Researcher: The target is the probable cyclic pyranopterin monophosphate synthase (MoaC) of Pyrobaculum aerophilum: MIVDISKKPDVFRYARASANADVKKCNTAVAAKAATVASRYLPFLHPLPLSATAWCKDGKFYVEGIAHWQTGVEMDVLFGVLVGLLGSGAVKIENLRVEIKQKQTTPPIIENVNTSEAPITREGDLVASAYGRMKVVNLDIVKNPVEKGHPIYAAQTAAALNAKRLCELLGGPCPSVQHFKIEIITSDSVEVRTFIKARDITPAPEALFSAGVALLTIWDMIKKYEKDENGQYPYTYISELHLD

The starting binder is a nanobody, numbered sequentially along its chain: EVQLVESGGGLVQPGGSLTLSCAASGFTFSSYWLAWYRQAPGKKRELVAGISSGGDTLYMDSVKGRFTISRDNAKNSVYLQMNSLRAEDTAVYYCAAEYGEDYLDYWGQGTLVTVSS

Computed backbone of the complex, before any changes:
């Protein structure tokens, strides 16, 4: 279910997300664009008119966004970080998190930062596997239906669909997916493992993307239970996301 | 003016029962997700139970089978029936309300529950 927001007022919504990754060059254009279309990929996000900026500093990749709208923008900027890092050639991503989320009566200031793009390589194995882990406060919630649906089943479906859609965001040749498998386990955290076979070009970015999408779909579906009293996520984040 | 006012807290013996109430005003109560949170000394605030606008309930494992959340839209009230109380249930209990996917829009001031012999 896409939640009913028809009675919420428009206010300025700001968020900043970040992750650690070792990339040579930062594809900020891809990150900013991905954030603006995140609702086309994460199935329960409301569409909104997002302005986004991305940058790298000190081994971290950042996306921040603003909208004058009815819903927050934290899931959109998290998606921007994920796609931006994949578009920068990352194979290991750590601590993908919301640094801050705010609702404001006046526009926040977003500075445009130009950083160079990194090309994505499509050379590599035609079979790829990825692993992701997300820390959550309310692990029990993940195992049960919530207002939006069942988090695990929704994540499996969203991951499978998105395994074929990363190249819409990155451009260039798309792997022809021949097989996709996903496993989601709830231990002391939410763990995901994806496996992809493709024809002709490596699906390694898609293995990471589909794993990240699964975790972000779960996060989005449980986010009201994960927020603290100030609307922040001090204990909810994707701690690791990497190729096997 | 939006208000959430908790009541019904107090001192109770282990194995005892207590009913918390939260009276709401200043918003369309029937459209909101309602919840009880608790915060023990030195601990983070945690979800205890939630109830959707449609009446669907959700419980943390630590309270399943002991606590029951309910709502009365005619009285603009949400309740937490707490049975088989344990010392670890000692906390300040907060009523909260949310519309949509944003912050928990409104919070009460809290009511103290102490479980001790």
């Amino acid at each position: 279910m896409i939640v009913d927001i028809s009675k919420k007022p428009d206010v300025f919504r700001y968020a900043r997300a970040s992750a650690n990754a070792d990339v040579k060059k930062c594809n900020t254009a891809v990150a900013a664009k991905a954030a603006t279309v995140a609702s086309r990929y994460l199935p329960f996000l409301h569409p909104l008119p997002l302005s986004a900026t991305a940058w790298c500093k000190d081994g971290k990749f950042y996306v921040e966004g603003i909208a004058h709208w009815q819903t927050g923008v934290e899931m959109d900027v998290l998606f921007g970080v994920l796609v931006g890092l994949l578009g920068s050639g990352a194979v290991k991503i750590e601590n993908l998190r919301v640094e801050i989320k705010q609702k404001q009566t006046t526009p926040p200031i977003i500075e445009n930062v130009n950083t160079s793009e990194a090309p994505i390589t499509r050379e590599g194995d035609l079979v790829a596997s990825a692993y992701g882990r997300m820390k959550v406060v309310n692990l029990d919630i993940v195992k049960n239906p919530v207002e939006k649906g069942h988090p695990i089943y929704a994540a499996q479906t969203a991951a499978a669909l998105n395994a074929k859609r990363l190249c819409e965001l990155l451009g260039g040749p798309c792997p022809s997916v021949q097989h996709f498998k996903i496993e989601i386990i709830t231990s002391d955290s939410v763990e995901v493992r994806t496996f992809i076979k493709a024809r002709d070009i490596t699906p390694a970015p898609e293995a990471l993307f589909s794993a990240g999408v699964a975790l972000l779909t779960i996060w989005d579906m449980i986010k009201k239970y994960e927020k603290d009293e100030n609307g922040q996520y001090p204990y909810t984040y994707i701690s690791e996301l990497h190729l096997d | 003016e939006v208000q959430l006012v908790e009541s019904g807290g107090g001192l109770v013996q282990p194995g005892g029962s207590l009913t918390l109430s939260c009276a709401a005003s200043g918003f369309t109560f029937s459209s909101y997700w309602l919840a009880w949170y608790r915060q023990a000394p030195g601990k983070k605030r945690e979800l205890v139970a939630g109830i959707s606008s449609g009446g669907d309930t959700l419980y943390m494992d630590s309270v399943k089978g002991r606590f029951t959340i309910s709502r009365d839209n005619a009285k603009n009230s949400v309740y937490l029936q707490m049975n088989s109380l344990r010392a670890e249930d000692t906390a300040v209990y907060y009523c909260a309300a949310e519309y949509g996917e944003d912050y928990l829009d409104y919070w009460g001031q809290g009511t103290l529950v102490t479980v001790s012999s």

How does it sit?

Modeller: It has no reliable placement on the target. All structures and binding effects here are computed rather than measured, and may be mistaken.

Researcher: Is the D102S/L104I variant predicted to bind more or less avidly than the start?

Modeller: Equally poorly. Removing a charge and reshaping a hydrophobic side chain in CDR3 leaves the pose unresolved, so the start remains the running best.

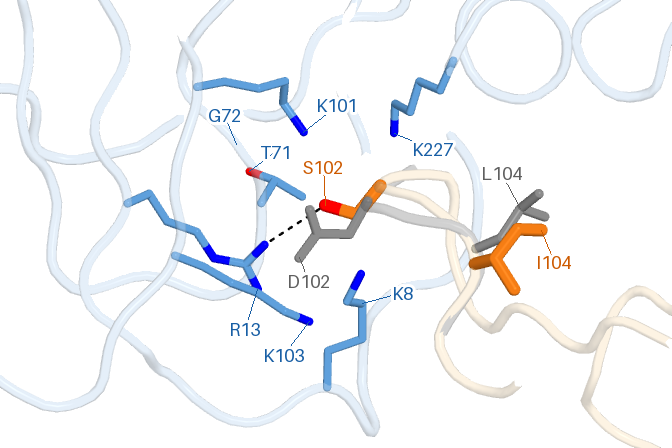
D102S/L104I with target Lys8, Arg13 and Lys101, showing old side chains in gray, new ones in orange and target residues in blue. Dashes in these pictures mark polar contacts in a single prediction; the text goes by what most predictions agree on, which may be fewer bonds.

Researcher: Would I regret ordering E101D/L104I?

Modeller: No, predicted binding improves, and a pose emerges. In CDR3, Asp101 forms a salt bridge with target Lys148 and rests against Val3 and Lys224, though near the target's like-charged Asp220. Binder Ile104 makes no consistent contact. Neither mutation is isolated, and both carry forward.

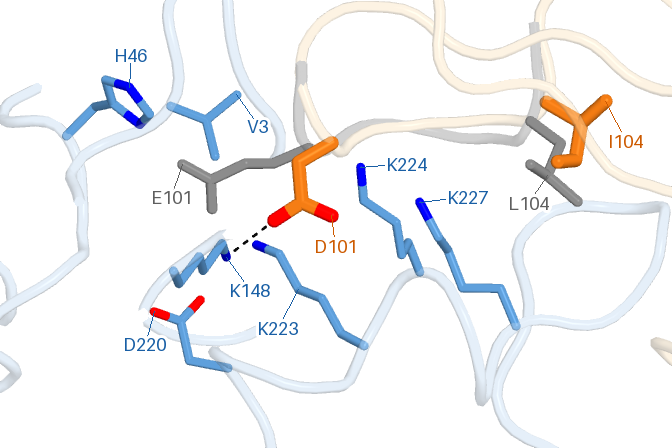
E101D/L104I with target Val3, Lys148, Asp220 and Lys224.

Researcher: Does D56Y/L58V/D102S enhance binding?

Modeller: No, predicted binding is about unaltered. In CDR2, Tyr56 newly reaches target Pro145, Val146 and Glu147, while Val58 keeps leucine's contacts with target Ile141 and Tyr225. Binder Ser102 trades salt bridges with target Lys8, Arg13 and Lys101 for a hydrogen bond to Lys8. Gains and losses may cancel, and the running best stands.

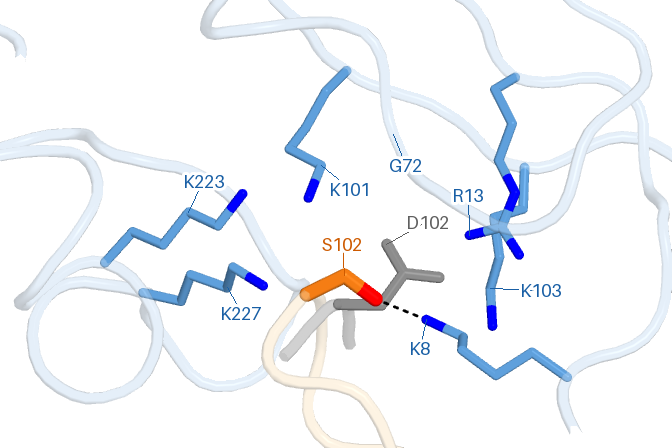
D102S with target Lys8, Arg13 and Lys101.

Researcher: How avidly should L58Y/D102S bind, compared with the running best?

Modeller: Far less avidly, by prediction, and the pose becomes uncertain. Since D102S was tolerated alongside other mutations, the suspect is binder Tyr58, perhaps too bulky beside target Ile141 and Tyr225. Losing the aspartate's salt bridges could also contribute.

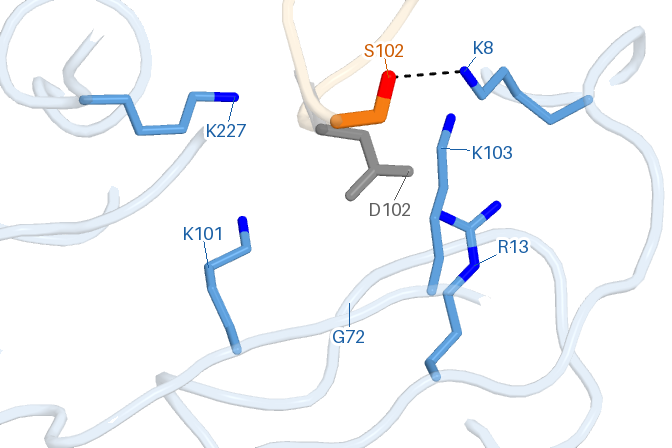
D102S with target Lys8, Arg13, Lys101 and Lys227.

Researcher: Is W33D/G50Y/D56S/L58V/Y103W an order I'd regret?

Modeller: No, predicted binding improves greatly, and all five carry forward. In CDR1, Asp33 replaces tryptophan's packing against target Lys224 and Tyr225 with a salt bridge to Lys224. In CDR2, Tyr50 takes over that packing, Val58 keeps leucine's contacts, and Ser56 stays unengaged. In CDR3, Trp103 still lies along target Lys101 to Lys103 and now hydrogen-bonds to the target's Asn230 backbone. Giving the helical Lys224 both a countercharge and an aromatic neighbour plausibly helps, but the credit cannot be divided.

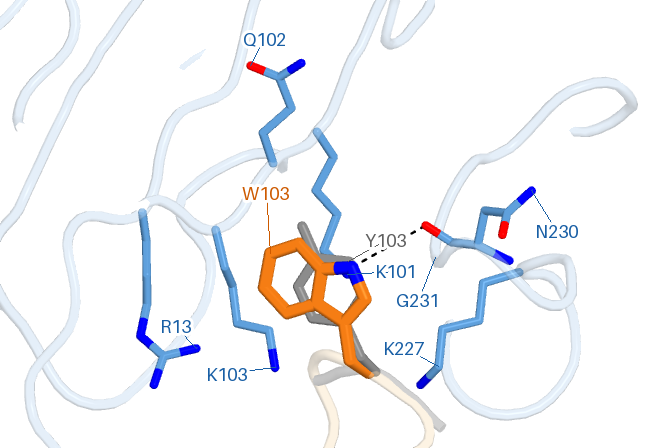
Y103W with target Lys101, Gln102, Lys103 and Asn230.

Researcher: Does D61K/G100N/W103Y enhance binding?

Modeller: No, it reduces predicted binding. Framework Lys61 loses aspartate's hydrogen bond to the target's Asp140 backbone. Binder Asn100 reaches target Val3 and Asp4, but its neighbour Tyr99 loses hold of target Asp4 and Ile5. Binder Tyr103 keeps the strand packing, so a disturbance around position 100 is one possible cause.

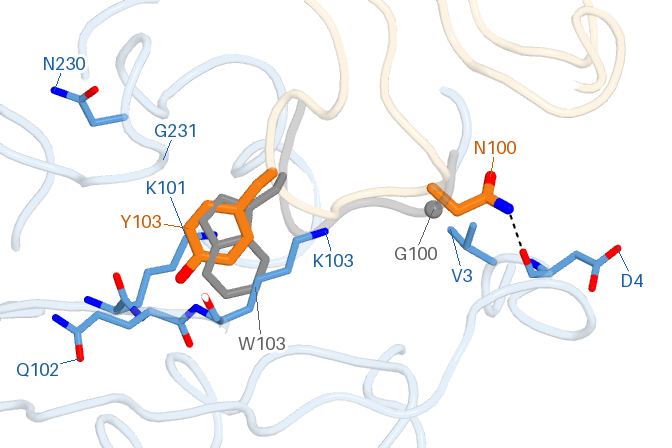
W103Y/G100N with target Val3, Asp4 and Lys101 to Lys103.

Researcher: Should S56N/T57I/D61P/D101E/W103F bind less or more avidly?

Modeller: More avidly, as modelled, making it the running best. Binder Asn56 now meets target Val146 and Glu147, and binder Ser52 gains a hydrogen bond to that glutamate. Pro61 gives up a hydrogen bond but also a possible repulsion with target Asp140. Binder Glu101 keeps aspartate's salt bridges to target Lys148 and Lys223, while Phe103 covers the same strand plus target Asn230 and Gly231. Binder Ile57 makes no lasting contact. No single mutation can be credited.

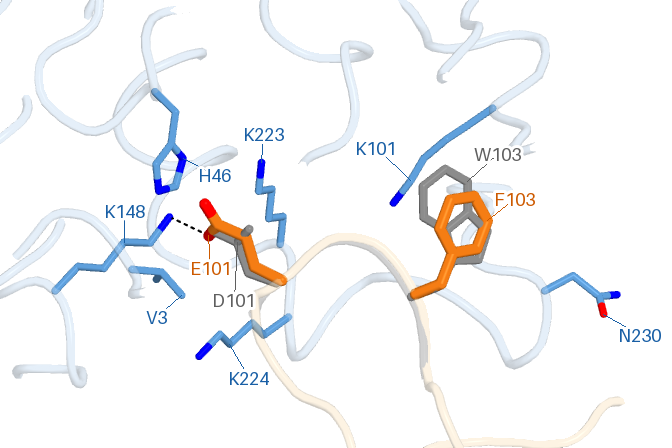
D101E/W103F with target Lys101, Lys148, Lys223 and Asn230.

Researcher: Would I regret ordering D33Q?

Modeller: Probably a little; predicted binding gets slightly worse. The salt bridge to target Lys224 becomes a hydrogen bond. That charge pair seems worth more than relief from the target's nearby, like-charged Glu147.

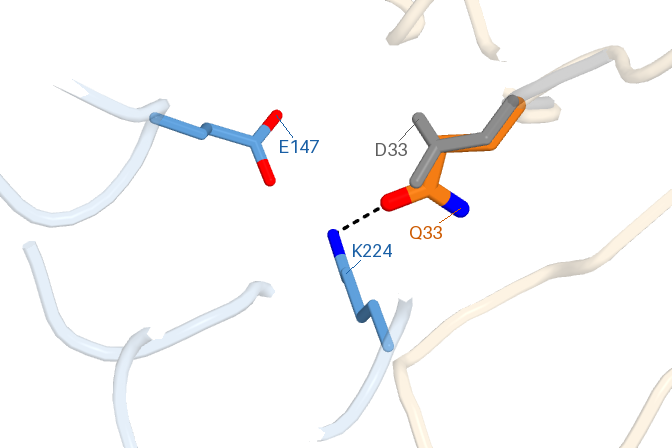
D33Q with target Glu147 and Lys224.

Researcher: Does P61K/E98D enhance binding?

Modeller: No, predicted binding is essentially unaltered, so neither is kept. Binder Lys61 gains a salt bridge with target Asp140, and Asp98 in CDR3 preserves glutamate's bridge to target Lys227. However, binder Glu101 loses its bridge to target Lys223, possibly offsetting the gain.

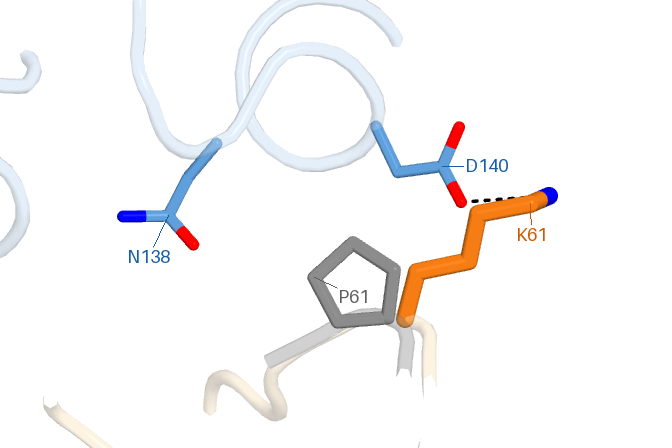
P61K with target Asn138 and Asp140.

Researcher: Is Y99R/F103S expected to bind less or more avidly?

Modeller: Far less avidly. Binder Tyr99 hydrogen-bonds to target Asp4 and Ser6 and lies against Asp4, Ile5, Lys7 and Lys8, whereas arginine holds only the lysines. Binder Ser103 merely grazes the surface phenylalanine covers. Lost aromatic packing is the likely cause, though the two effects are not separated.

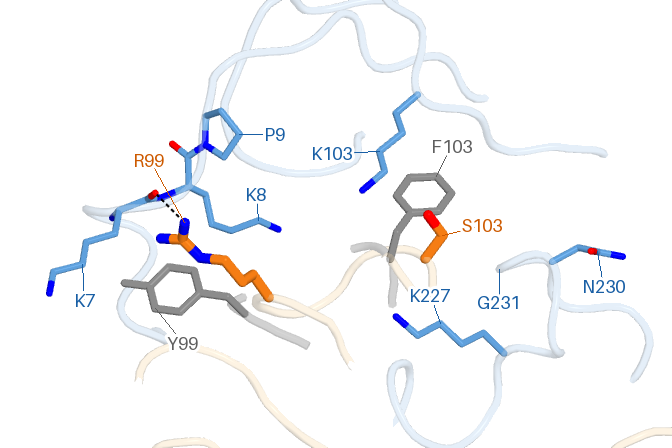
Y99R/F103S with target Lys7, Lys8, Lys103 and Asn230.

Researcher: Is S52N/P61K something I'd regret ordering?

Modeller: No, predicted binding improves slightly, and both carry forward. In CDR2, Asn52 keeps serine's hydrogen bond to target Glu147, while binder Lys61 finds no steady partner this time. Binder Gly100 gains a backbone hydrogen bond to target Lys224, but the mutated residues' own contacts don't explain the improvement.

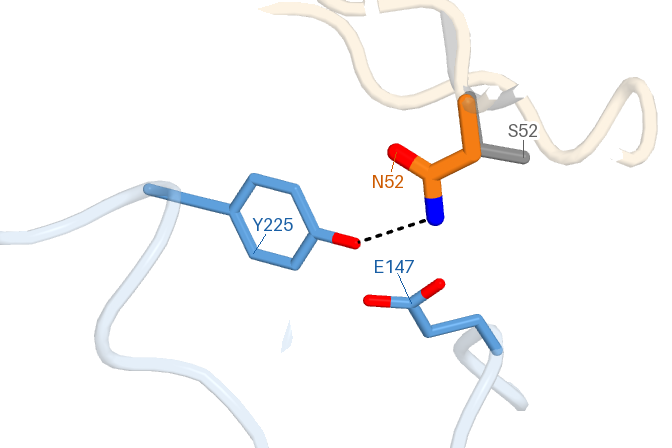
S52N with target Glu147 and Tyr225.

Researcher: Does Y59I enhance binding?

Modeller: No, predicted binding is about the same, and tyrosine stays. This CDR2 position appears peripheral: tyrosine only brushes target Ile141, and isoleucine only brushes target Asn138.

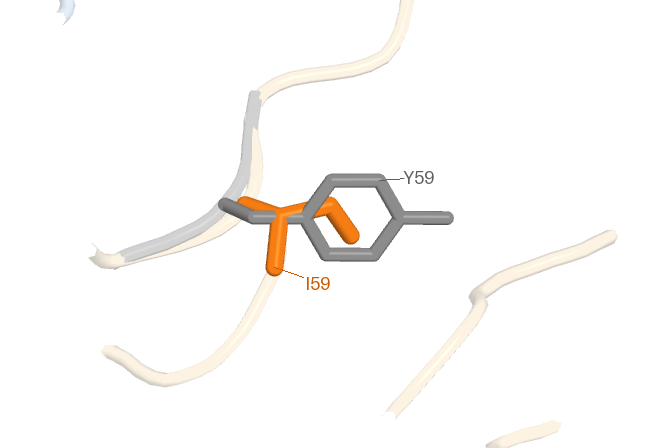
Y59I, with no target residue close enough to draw.

Researcher: Should G100I bind more or less avidly than the running best?

Modeller: Less avidly, by prediction. Isoleucine gains contacts with target Ile5 and Lys8, but glycine's backbone hydrogen bond to target Lys224 disappears, as does the bond from binder Tyr99 to target Asp4. The G100N-containing variant also loses that Asp4 bond, suggesting that a side chain here displaces the loop.

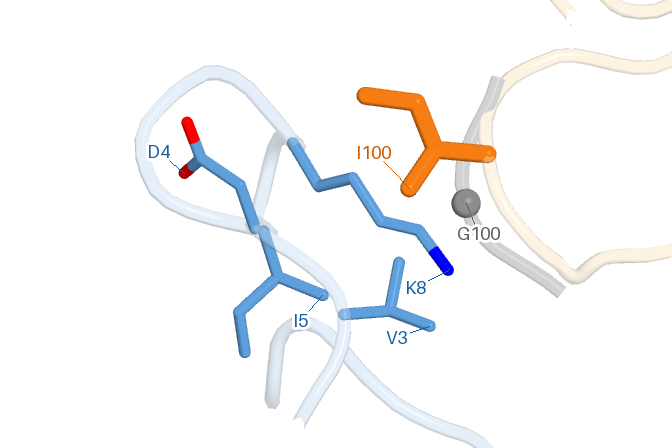
G100I with target Val3, Asp4, Ile5 and Lys8.

Researcher: Would I regret ordering N52H?

Modeller: Not really; predicted binding is about unchanged, and asparagine stays. Histidine keeps the hydrogen bond to target Glu147, adds one to Tyr225 and packs against both. Binder Asn56 loses contact with target Val146, which may cancel the benefit.

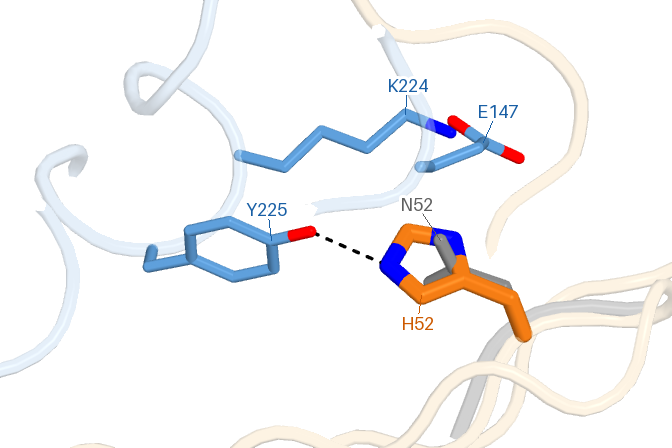
N52H with target Glu147, Lys224 and Tyr225.

Researcher: Does N52H/S53D/G54S enhance binding?

Modeller: No, predicted binding hardly moves, so the running best stands. Binder His52 again engages target Glu147 and Tyr225, while CDR2 positions 53 and 54 have no stable partner before or after. Losses elsewhere, including binder Tyr50's packing against target Lys224, may balance the additions.

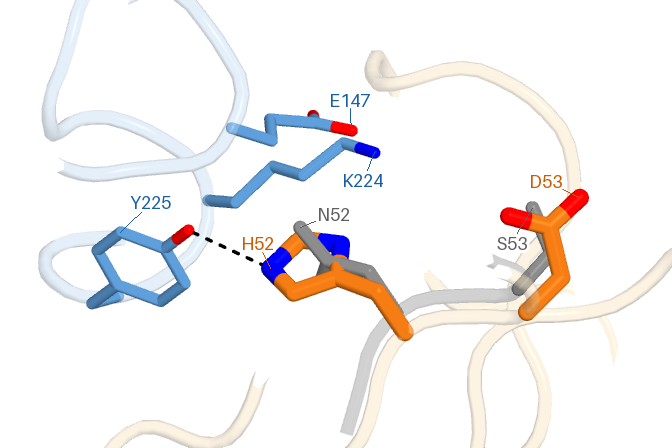
N52H/S53D with target Glu147, Lys224 and Tyr225.

Researcher: Which design is best overall?

Modeller: The one carrying W33D/G50Y/S52N/D56N/T57I/L58V/D61K/Y103F/L104I, which has a confidently modelled interface and far better predicted binding than the start: EVQLVESGGGLVQPGGSLTLSCAASGFTFSSYDLAWYRQAPGKKRELVAYINSGGNIVYMKSVKGRFTISRDNAKNSVYLQMNSLRAEDTAVYYCAAEYGEDFIDYWGQGTLVTVSS

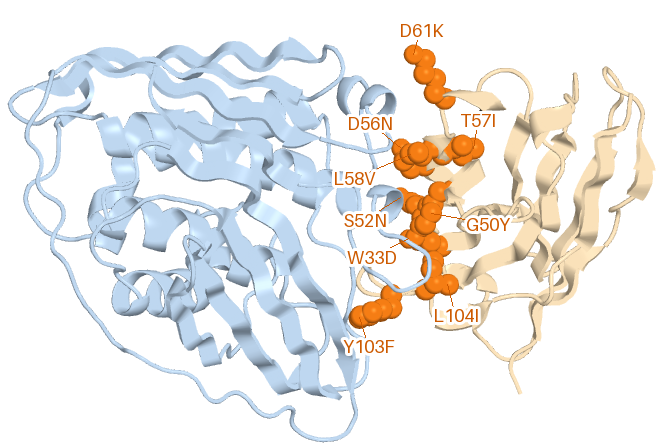
The final complex, with the target pale blue, the binder pale orange and side chains that differ from the start as orange spheres.

Researcher: What does this target want from a binder?

Modeller: The predictions favor acidic side chains facing its many lysines. Binder Asp33 pairs with target Lys224, Glu98 with target Lys227, Glu101 with target Lys148 and Lys223, Asp102 with target Lys8 and Arg13, and Asp105 with target Lys8.

They also favor aromatic packing: binder Tyr99 on the target's N-terminal loop, a ring at binder position 103 along the target's Lys101 to Lys103 strand, and binder Tyr50 against target Lys224 and Tyr225. A modest aliphatic side chain at binder position 58 suits target Ile141 and Tyr225, and a hydrogen-bond donor at 52 suits target Glu147.

In the binder, the predictions argue against replacing Gly100, removing the rings at 99 and 103 together and, more mildly, neutralizing Asp33. Tyrosine at 58 is also disfavored, at least when Asp102 is lost with it.